Scientist: The target is a heme-degrading domain-containing protein from Bacillota, possibly just one domain of it: MTAKELMKQCEAEEKELKFREFSSETALAVGMALIEEAKNRNNKICIDIAIAGRRLFHYSSDGNAVSNDIMIERKKKTAMHTGHSSLWAHYMLEDCGMNIKEKWALEPSEYAQVGGAFPIRLENCQTAIGTITCSGFNHEQDHSIIIDVCRKLKKENVL

The starting design is an 83-residue minibinder: GKIVTVKLPESEDKDLIVKADDNVLVDAPYDNGEMLYFTEDGSFVDIYMSGDKLTVAVNIKDEKTKEVEVKFGDKTEKAKVKN

A model of the two together, with the target as the first chain:
């Protein structure tokens, strides 16, 4: 698939996976499901779920490093800046042949151009209110675990 | 600073060396996932797999740097810093 096609797939995921509500209980459910899914995939994970800058959930597997927390912050800043997943940002930059500094005047030390942050949108609000962010896999898997868990929880009527 | 990106194919040998000219910025095995290095000169190295390629993005602080070289396993790639 081309970068443009992958970018459009990210947009479709964002339209599909909106939330009726997002409380501390929602964050706990998503966070615990992400932990369980990382175990099923035999991998470490660092997780952050935040609304309007307020941390609702944070978890880091044994063996993760401070650099995983730095990646979390960089990814979530990109998602909040663009209003899209950080994977969308990655593919958009690949499609236009630019880096994050050239395209958006953003510093790479503060903003990541890799997947793993997903915008939290309420069904009745156009603006993303927060992020679900993962680090610990490769960046495409950091993104897909969020998508997979959110889809599962919606199907189970937990979300 | 300027950002230089180098991409290399996957390697079973995970040894990774990143140099800015003769200055070694990273000498460590790639440990699957996303790796970050901050160097003494203030440069920043971002390392991740994307698809089947390793991506190494170097944010160069030293304006005198002319070239980034990445060795990943048996493969070597170079990129010139654009002025």
């Amino acid at each position: 698939m081309t970068a443009k096609e992958l970018m459009k797939q990210c947009e479709a995921e964002e339209k599909e996976l909106k939330f009726r509500e997002f409380s501390s209980e929602t964050a706990l459910a998503v966070g615990m499901a992400l932990i369980e899914e990382a175990k099923n995939r035999n991998n470490k994970i660092c997780i952050d779920i935040a609304i309007a800058g307020r941390r609702l959930f944070h978890y880091s597997s044994d063996g993760n490093a401070v650099s995983n927390d730095i990646m979390i912050e960089r990814k979530k800043k990109t998602a909040m800046h663009t209003g899209h997943s950080s994977l969308w940002a990655h593919y958009m930059l690949e499609d236009c042949g630019m880096n994050i500094k050239e395209k958006w005047a953003l510093e790479p030390s503060e903003y990541a151009q890799v997947g793993g942050a997903f915008p939290i949108r309420l069904e009745n609000c156009q603006t993303a209110i927060g992020t679900i962010t993962c680090s610990g896999f490769n960046h495409e898997q950091d993104h897909s675990i969020i998508i997979d868990v959110c889809r599962k929880l919606k199907k189970e009527n937990v979300l | 600073g300027k950002i230089v990106t180098v991409k290399l194919p996957e390697s079973e040998d995970k040894d990774l060396i990143v140099k800015a000219d003769d200055n070694v910025l990273v000498d460590a095995p790639y440990d699957n996932g996303e790796m970050l290095y901050f160097t003494e000169d203030g440069s920043f190295v971002d390392i991740y797999m994307s698809g089947d390629k390793l991506t190494v993005a170097v944010n160069i602080k030293d304006e005198k740097t002319k070239e980034v070289e990445v060795k990943f396993g048996d493969k070597t790639e170079k990129a010139k810093v654009k002025n």

How does it sit?

Colleague: All the structures and binding effects here are computed, and none is measured. The binder meets the target mainly with its strands. On strand 5, its F44 rests against the target's P108 and S109, D46 forms a salt bridge with R74, Y48 lies against H90, V114 and H139, and S50 hydrogen-bonds to H90 and H139. The backbone of G51, just beyond, bonds to the target's E140.

The binder's L36, on strand 4, covers the target's helical I70 and M71, and its loop residue E34 reaches K75. At the binder's N-terminus, the G1 backbone bonds to the target's K101, I3 meets N99 and P108, and K7 pairs with E94.

Scientist: With that as the template, the best design so far, what does the binder change E34D do in the first round?

Colleague: Predicted affinity is about the same, so the template stays. The shorter acid still contacts the target's M71 and H139, pairs with K75 and sits near the similarly charged D142. It trades a hydrogen bond to S135 for one to the H139 backbone. This loop seems to accommodate either length.

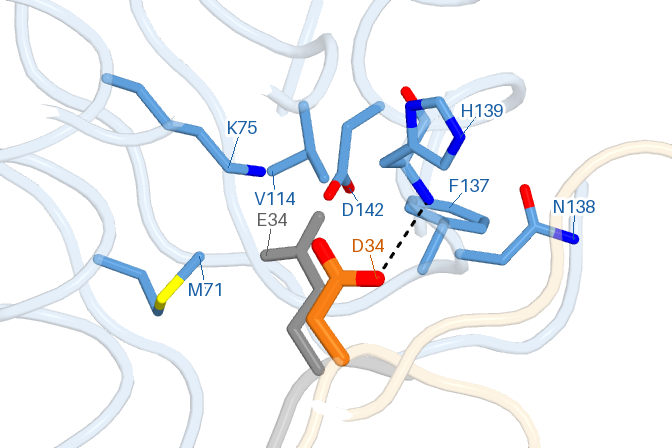
E34D near the target's M71, K75, H139 and D142, with the old side chain gray, the new one orange and target residues blue. These views use one predicted model apiece and draw its polar contacts as dashes; a bond that most other predictions lack is treated as absent in the text.

Scientist: What about K7A, on strand 1?

Colleague: It is predicted to destabilize the complex, so K7 stays. Alanine cannot make the salt bridge to the target's E94 and finds no lasting partner. The binder also loses its bonds from G1 to K101 and from S50 to H90, while gaining others from N32 to N68 and from S50 to E140. The charge pair may help hold this edge in position.

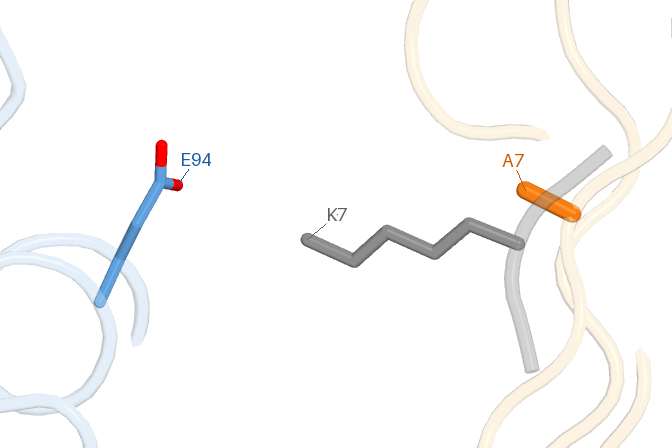
K7A beside the target's E94.

Scientist: And S50Y?

Colleague: The predicted effect is strongly negative, and we keep serine. It hydrogen-bonds to the target's H90 and H139, whereas the tyrosine design has no reliable placement, so its contacts can't be read. Plausibly, a large ring doesn't fit where a small hydroxyl serves two histidines.

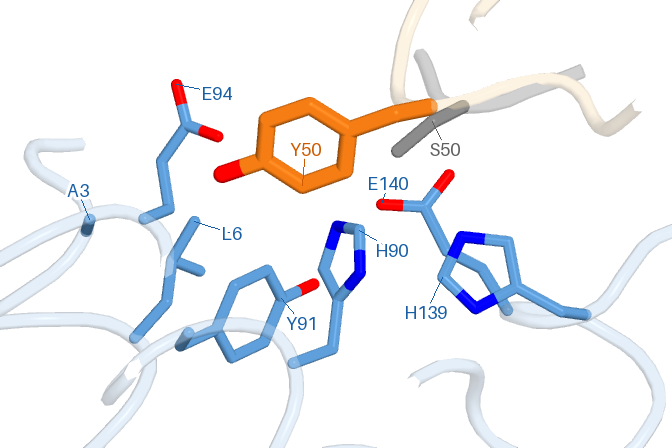
S50Y with the target's H90, Y91, E94, H139 and E140.

Scientist: What happens next door, with M49Y?

Colleague: Predicted affinity is lower, and the template stands. The binder's methionine only grazes the target's N138, H139 and E140, and tyrosine still grazes the first two. Such faint contacts don't explain the loss.

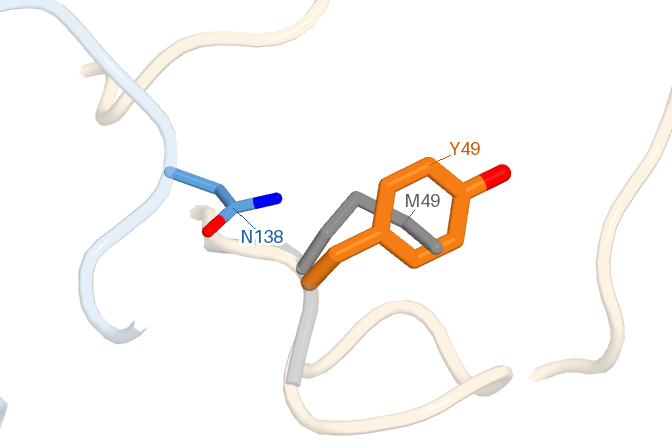
M49Y near the target's N138.

Scientist: How does D46E fare?

Colleague: The predicted effect is roughly neutral, so D46 remains. Both acids form the salt bridge with the target's R74. Arginine is long and flexible, which may let it meet a carboxylate at either distance.

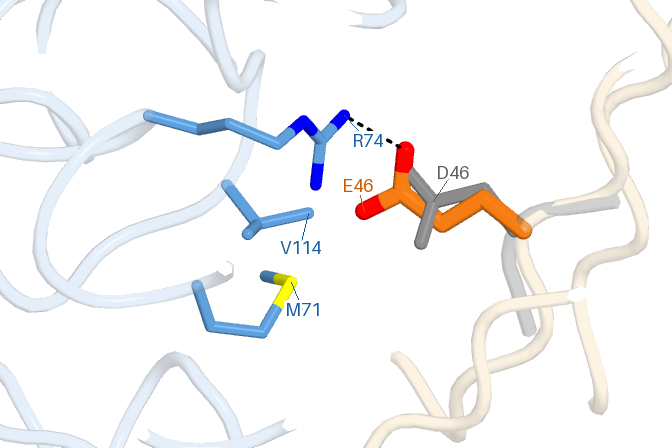
D46E with the target's M71, R74 and V114.

Scientist: F44Y adds a hydroxyl. What follows?

Colleague: That change is predicted to destabilize the complex and isn't kept. The binder shifts, and the ring moves from the target's P108 and S109 to N99 and P108. The binder's L36 and F38 now reach P108, and E34 reaches V114, but the N-terminal region loses its links from G1 to K101, I3 to P108 and K7 to E94. Accommodating the hydroxyl may pull that edge out of register.

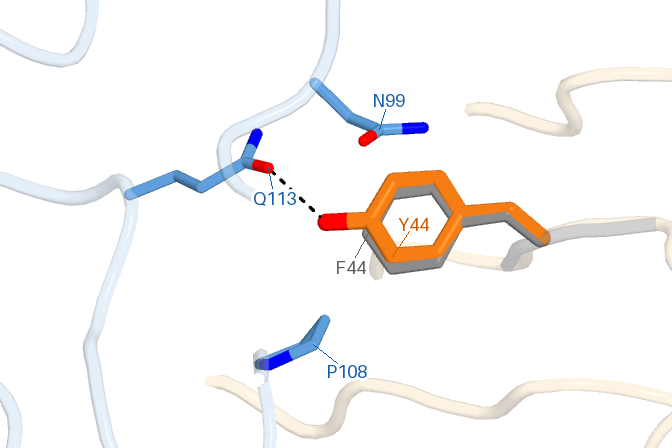
F44Y with the target's N99, P108 and Q113, the old binder overlaid on the new pose.

Scientist: What comes of G1S+A57Q?

Colleague: Together they are predicted to stabilize the complex, and this becomes the template. Glycine bonds to the target's K101 through its backbone, while serine offers a side-chain hydrogen bond. On strand 6, alanine has no persistent contact, and glutamine brushes the target's N99, P108 and Q113. The binder's I3 also gains contact with K101, and E34 loses its bond to S135. Either new polar side chain could help, but the credit can't be divided.

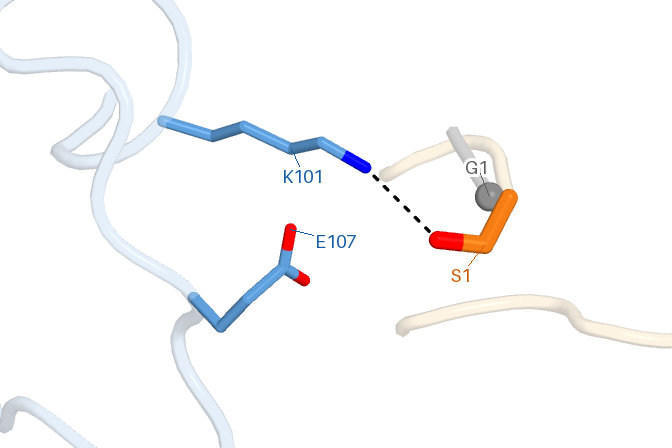
G1S, from the paired change, with the target's K101 and E107.

Scientist: And I3V on that template?

Colleague: Predicted affinity is higher, so V3 is carried forward. Valine keeps isoleucine's contacts with the target's N99 and K101 but gives up P108. Meanwhile, the binder's N59 gains a hydrogen bond and K61 a salt bridge, both to the target's E107. A smaller side chain that is still nonpolar may let this edge settle closer.

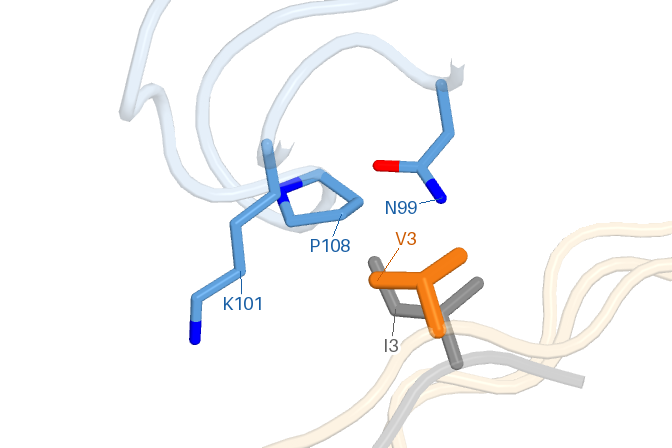
I3V with the target's N99, K101 and P108.

Scientist: What does F38Q do on strand 4?

Colleague: It leaves predicted affinity essentially unchanged, and we stay with F38. The ring only skims the target's S109, and glutamine makes no consistent contact, so there is apparently little to lose here.

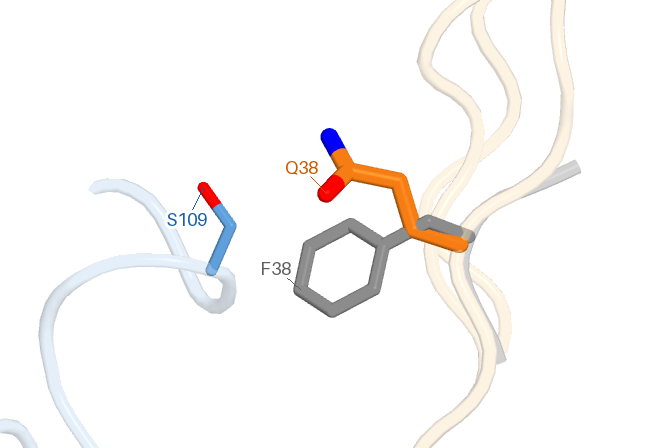
F38Q near the target's S109.

Scientist: And L36F, on the same strand?

Colleague: The predicted effect is positive, and F36 joins the template. Phenylalanine keeps leucine's contacts with the target's I70 and M71 and extends to S67. A broad ring probably covers this largely nonpolar helical patch more fully.

Other contacts rearrange too. The binder's S1 adds a backbone bond to K101. E34, paired with R74 in the previous template, switches to K75 and bonds to the H139 backbone. The links from Q57 to Q113 and from K61 to E107 disappear.

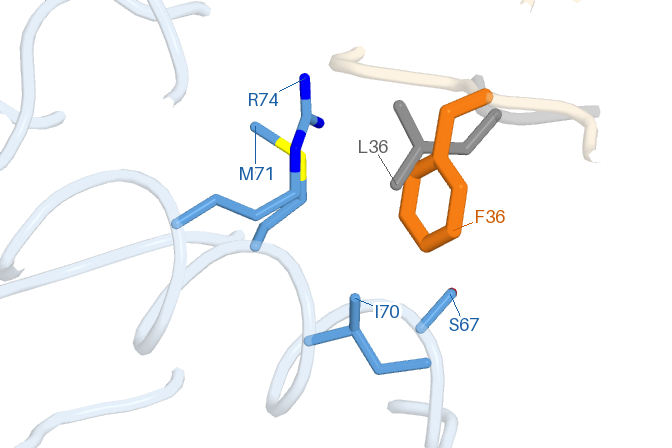
L36F with the target's S67, I70, M71 and R74.

Scientist: What about F36L+Q57N?

Colleague: The pair is predicted to destabilize the complex, so neither is kept. Leucine contacts the target's I70, M71 and R74 but not S67, and asparagine brushes only Q113, where glutamine also reaches N99. The binder's E34 loses its hold on H139, and F38 moves from S109 to I70. This agrees with the previous round's preference for the ring, but the part played by Q57N is unknown.

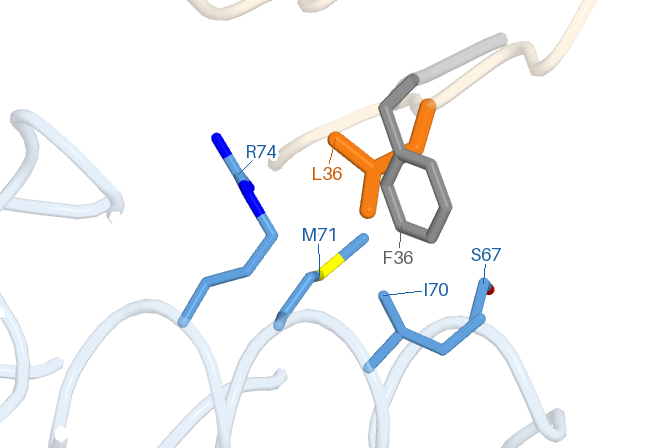
F36L, from the paired change, with the target's S67, I70, M71 and R74.

Scientist: How does S50R turn out?

Colleague: Predicted affinity drops, and serine stays. Arginine replaces the two histidine hydrogen bonds with contacts to the target's H90 and Y91 and a salt bridge to E94. The binder's M49 gains a backbone bond to H139, but K7 loses E94 and G51 loses E140. The new bridge seems merely to displace an existing one, while the extra bulk disturbs the neighboring loop.

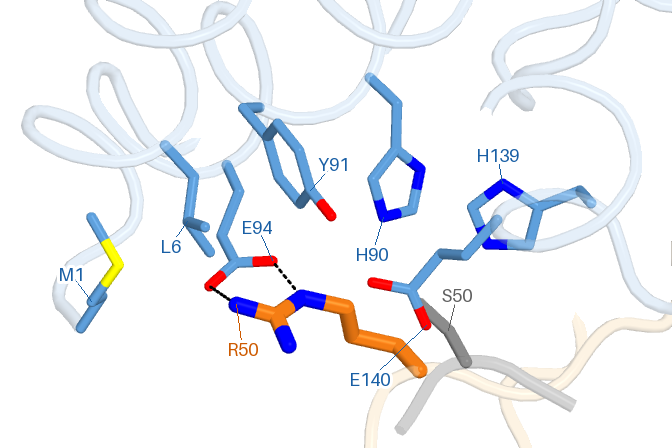
S50R with the target's H90, Y91, E94, H139 and E140.

Scientist: And V3S?

Colleague: The predicted effect is negative, so valine remains. Its packing against the target's N99 and K101 gives way to a backbone hydrogen bond with N99. The binder's S1 loses its backbone bond to K101, though Q57 regains Q113. With isoleucine also trailing valine, the position seems to suit a compact side chain that still offers some nonpolar surface.

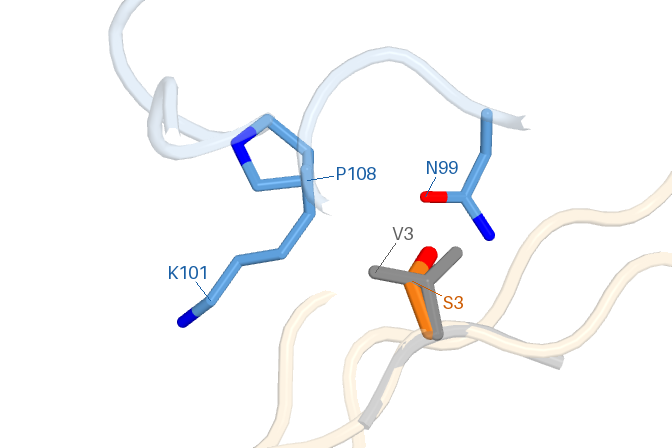
V3S with the target's N99, K101 and P108.

Scientist: What do S50L+N59Q do together?

Colleague: They are predicted to destabilize the complex severely, and the template is unchanged. Leucine touches the target's H90, but its side chain cannot hydrogen-bond to either histidine. Glutamine at 59 keeps asparagine's bond to E107 and contact with P108. The binder also loses the bond from G51 to E140 and the S1 side-chain bond to K101. The other results at position 50 make leucine the likelier cause, though this round doesn't isolate it.

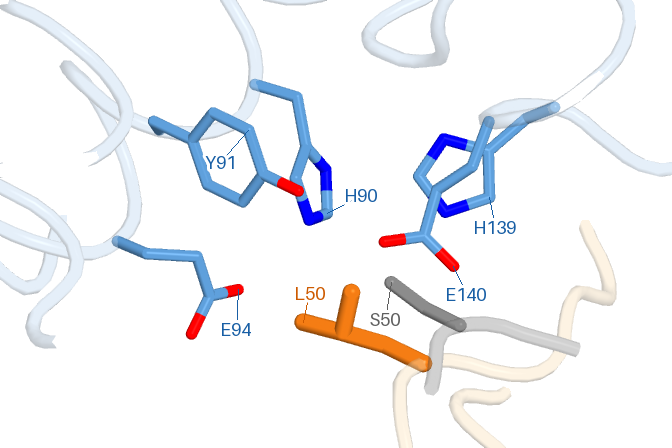
S50L, from the paired change, with the target's H90, Y91, E94, H139 and E140.

Scientist: E34L removes a charge. What is the result?

Colleague: There is no clear difference in predicted affinity, so E34 stays. Leucine retains the contacts with the target's M71 and H139. It gives up the K75 salt bridge and the bond to the H139 backbone, but also removes a negative charge near D142. Those effects may cancel, and the shared packing could explain why glutamate, aspartate and leucine fare alike.

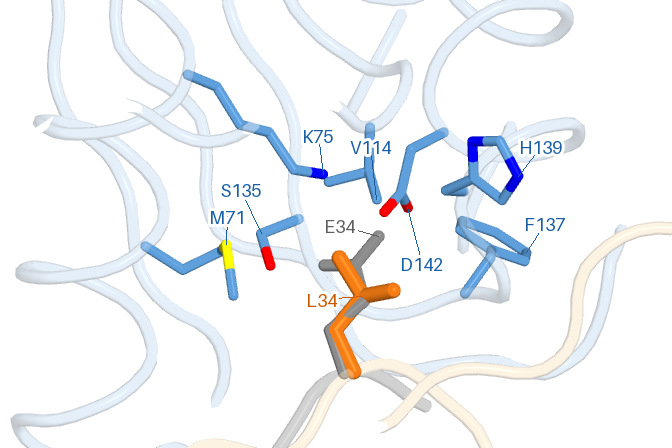
E34L with the target's M71, K75, H139 and D142.

Scientist: And D46Q?

Colleague: Predicted affinity is lower, and we keep aspartate. The salt bridge to the target's R74 becomes a hydrogen bond from a neutral amide. Since glutamate, about the same length as glutamine, is tolerated in the earlier round, the missing charge is the likely reason.

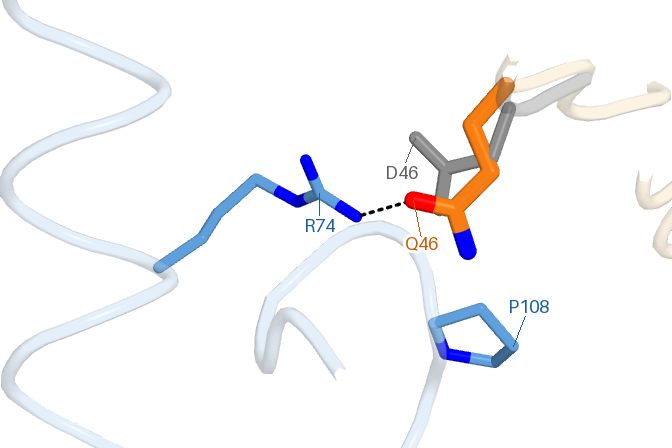
D46Q with the target's R74 and P108.

Scientist: What happens with K7D+Y48R?

Colleague: The predicted effect is large and negative, so neither is adopted. The binder takes a different pose. Aspartate has no stable contact where lysine pairs with the target's E94, and arginine lies against F137 and N138 instead of tyrosine's H90, V114 and H139. Putting an acid near E94 and losing the ring could both hurt, but their shares can't be separated.

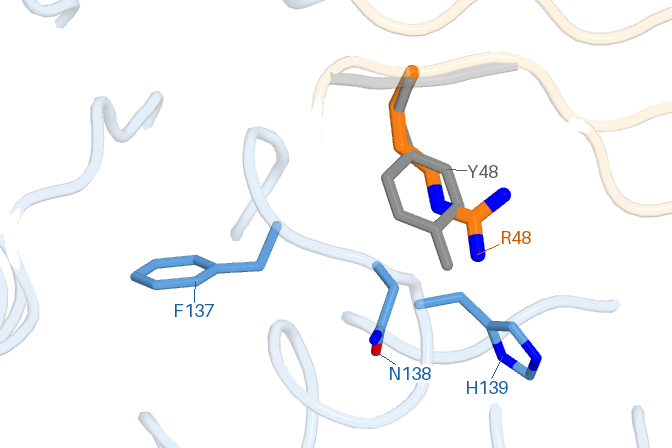
Y48R, from the paired change, with the target's F137, N138 and H139, the old binder overlaid on the new pose.

Scientist: Which design is best overall?

Colleague: The template carrying G1S+I3V+L36F+A57Q. Its predicted affinity is far higher than the starting design's, and its interface is modelled with confidence.

Its sequence is: SKVVTVKLPESEDKDLIVKADDNVLVDAPYDNGEMFYFTEDGSFVDIYMSGDKLTVQVNIKDEKTKEVEVKFGDKTEKAKVKN

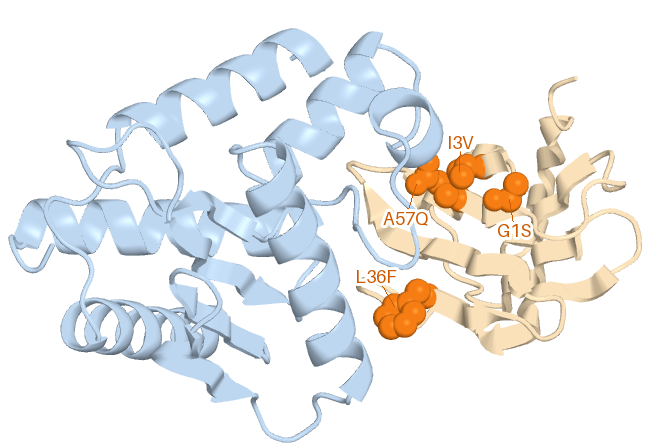
The whole final complex, with the target pale blue, the binder pale orange and side chains that differ from the start as orange spheres.

Scientist: So what does this target want from a binder?

Colleague: The predictions favor a strand surface that combines rings with well-placed polar groups. On the binder, that means phenylalanine at 36 over the target's S67, I70 and M71, and phenylalanine at 44 against R74, P108 and S109. They favor an acid of either length at 46 for R74, lysine at 7 for E94, and a small serine at 50 for H90 and H139, with the G51 backbone free to reach E140. Y48 sits against H90, V114 and H139, though it is never changed alone.

At the edge, they favor valine at 3 against the target's N99 and K101, with N59 reaching E107. S1 and Q57 are supported only as a pair. Positions 34 and 38 tolerate the alternatives tried.

Above all, the predictions argue against bulk at 50. They also disfavor removing the charge at 7 or 46, tyrosine at 44 or 49, and serine at 3. A new contact seems worth having only if the rest of the interface stays well seated.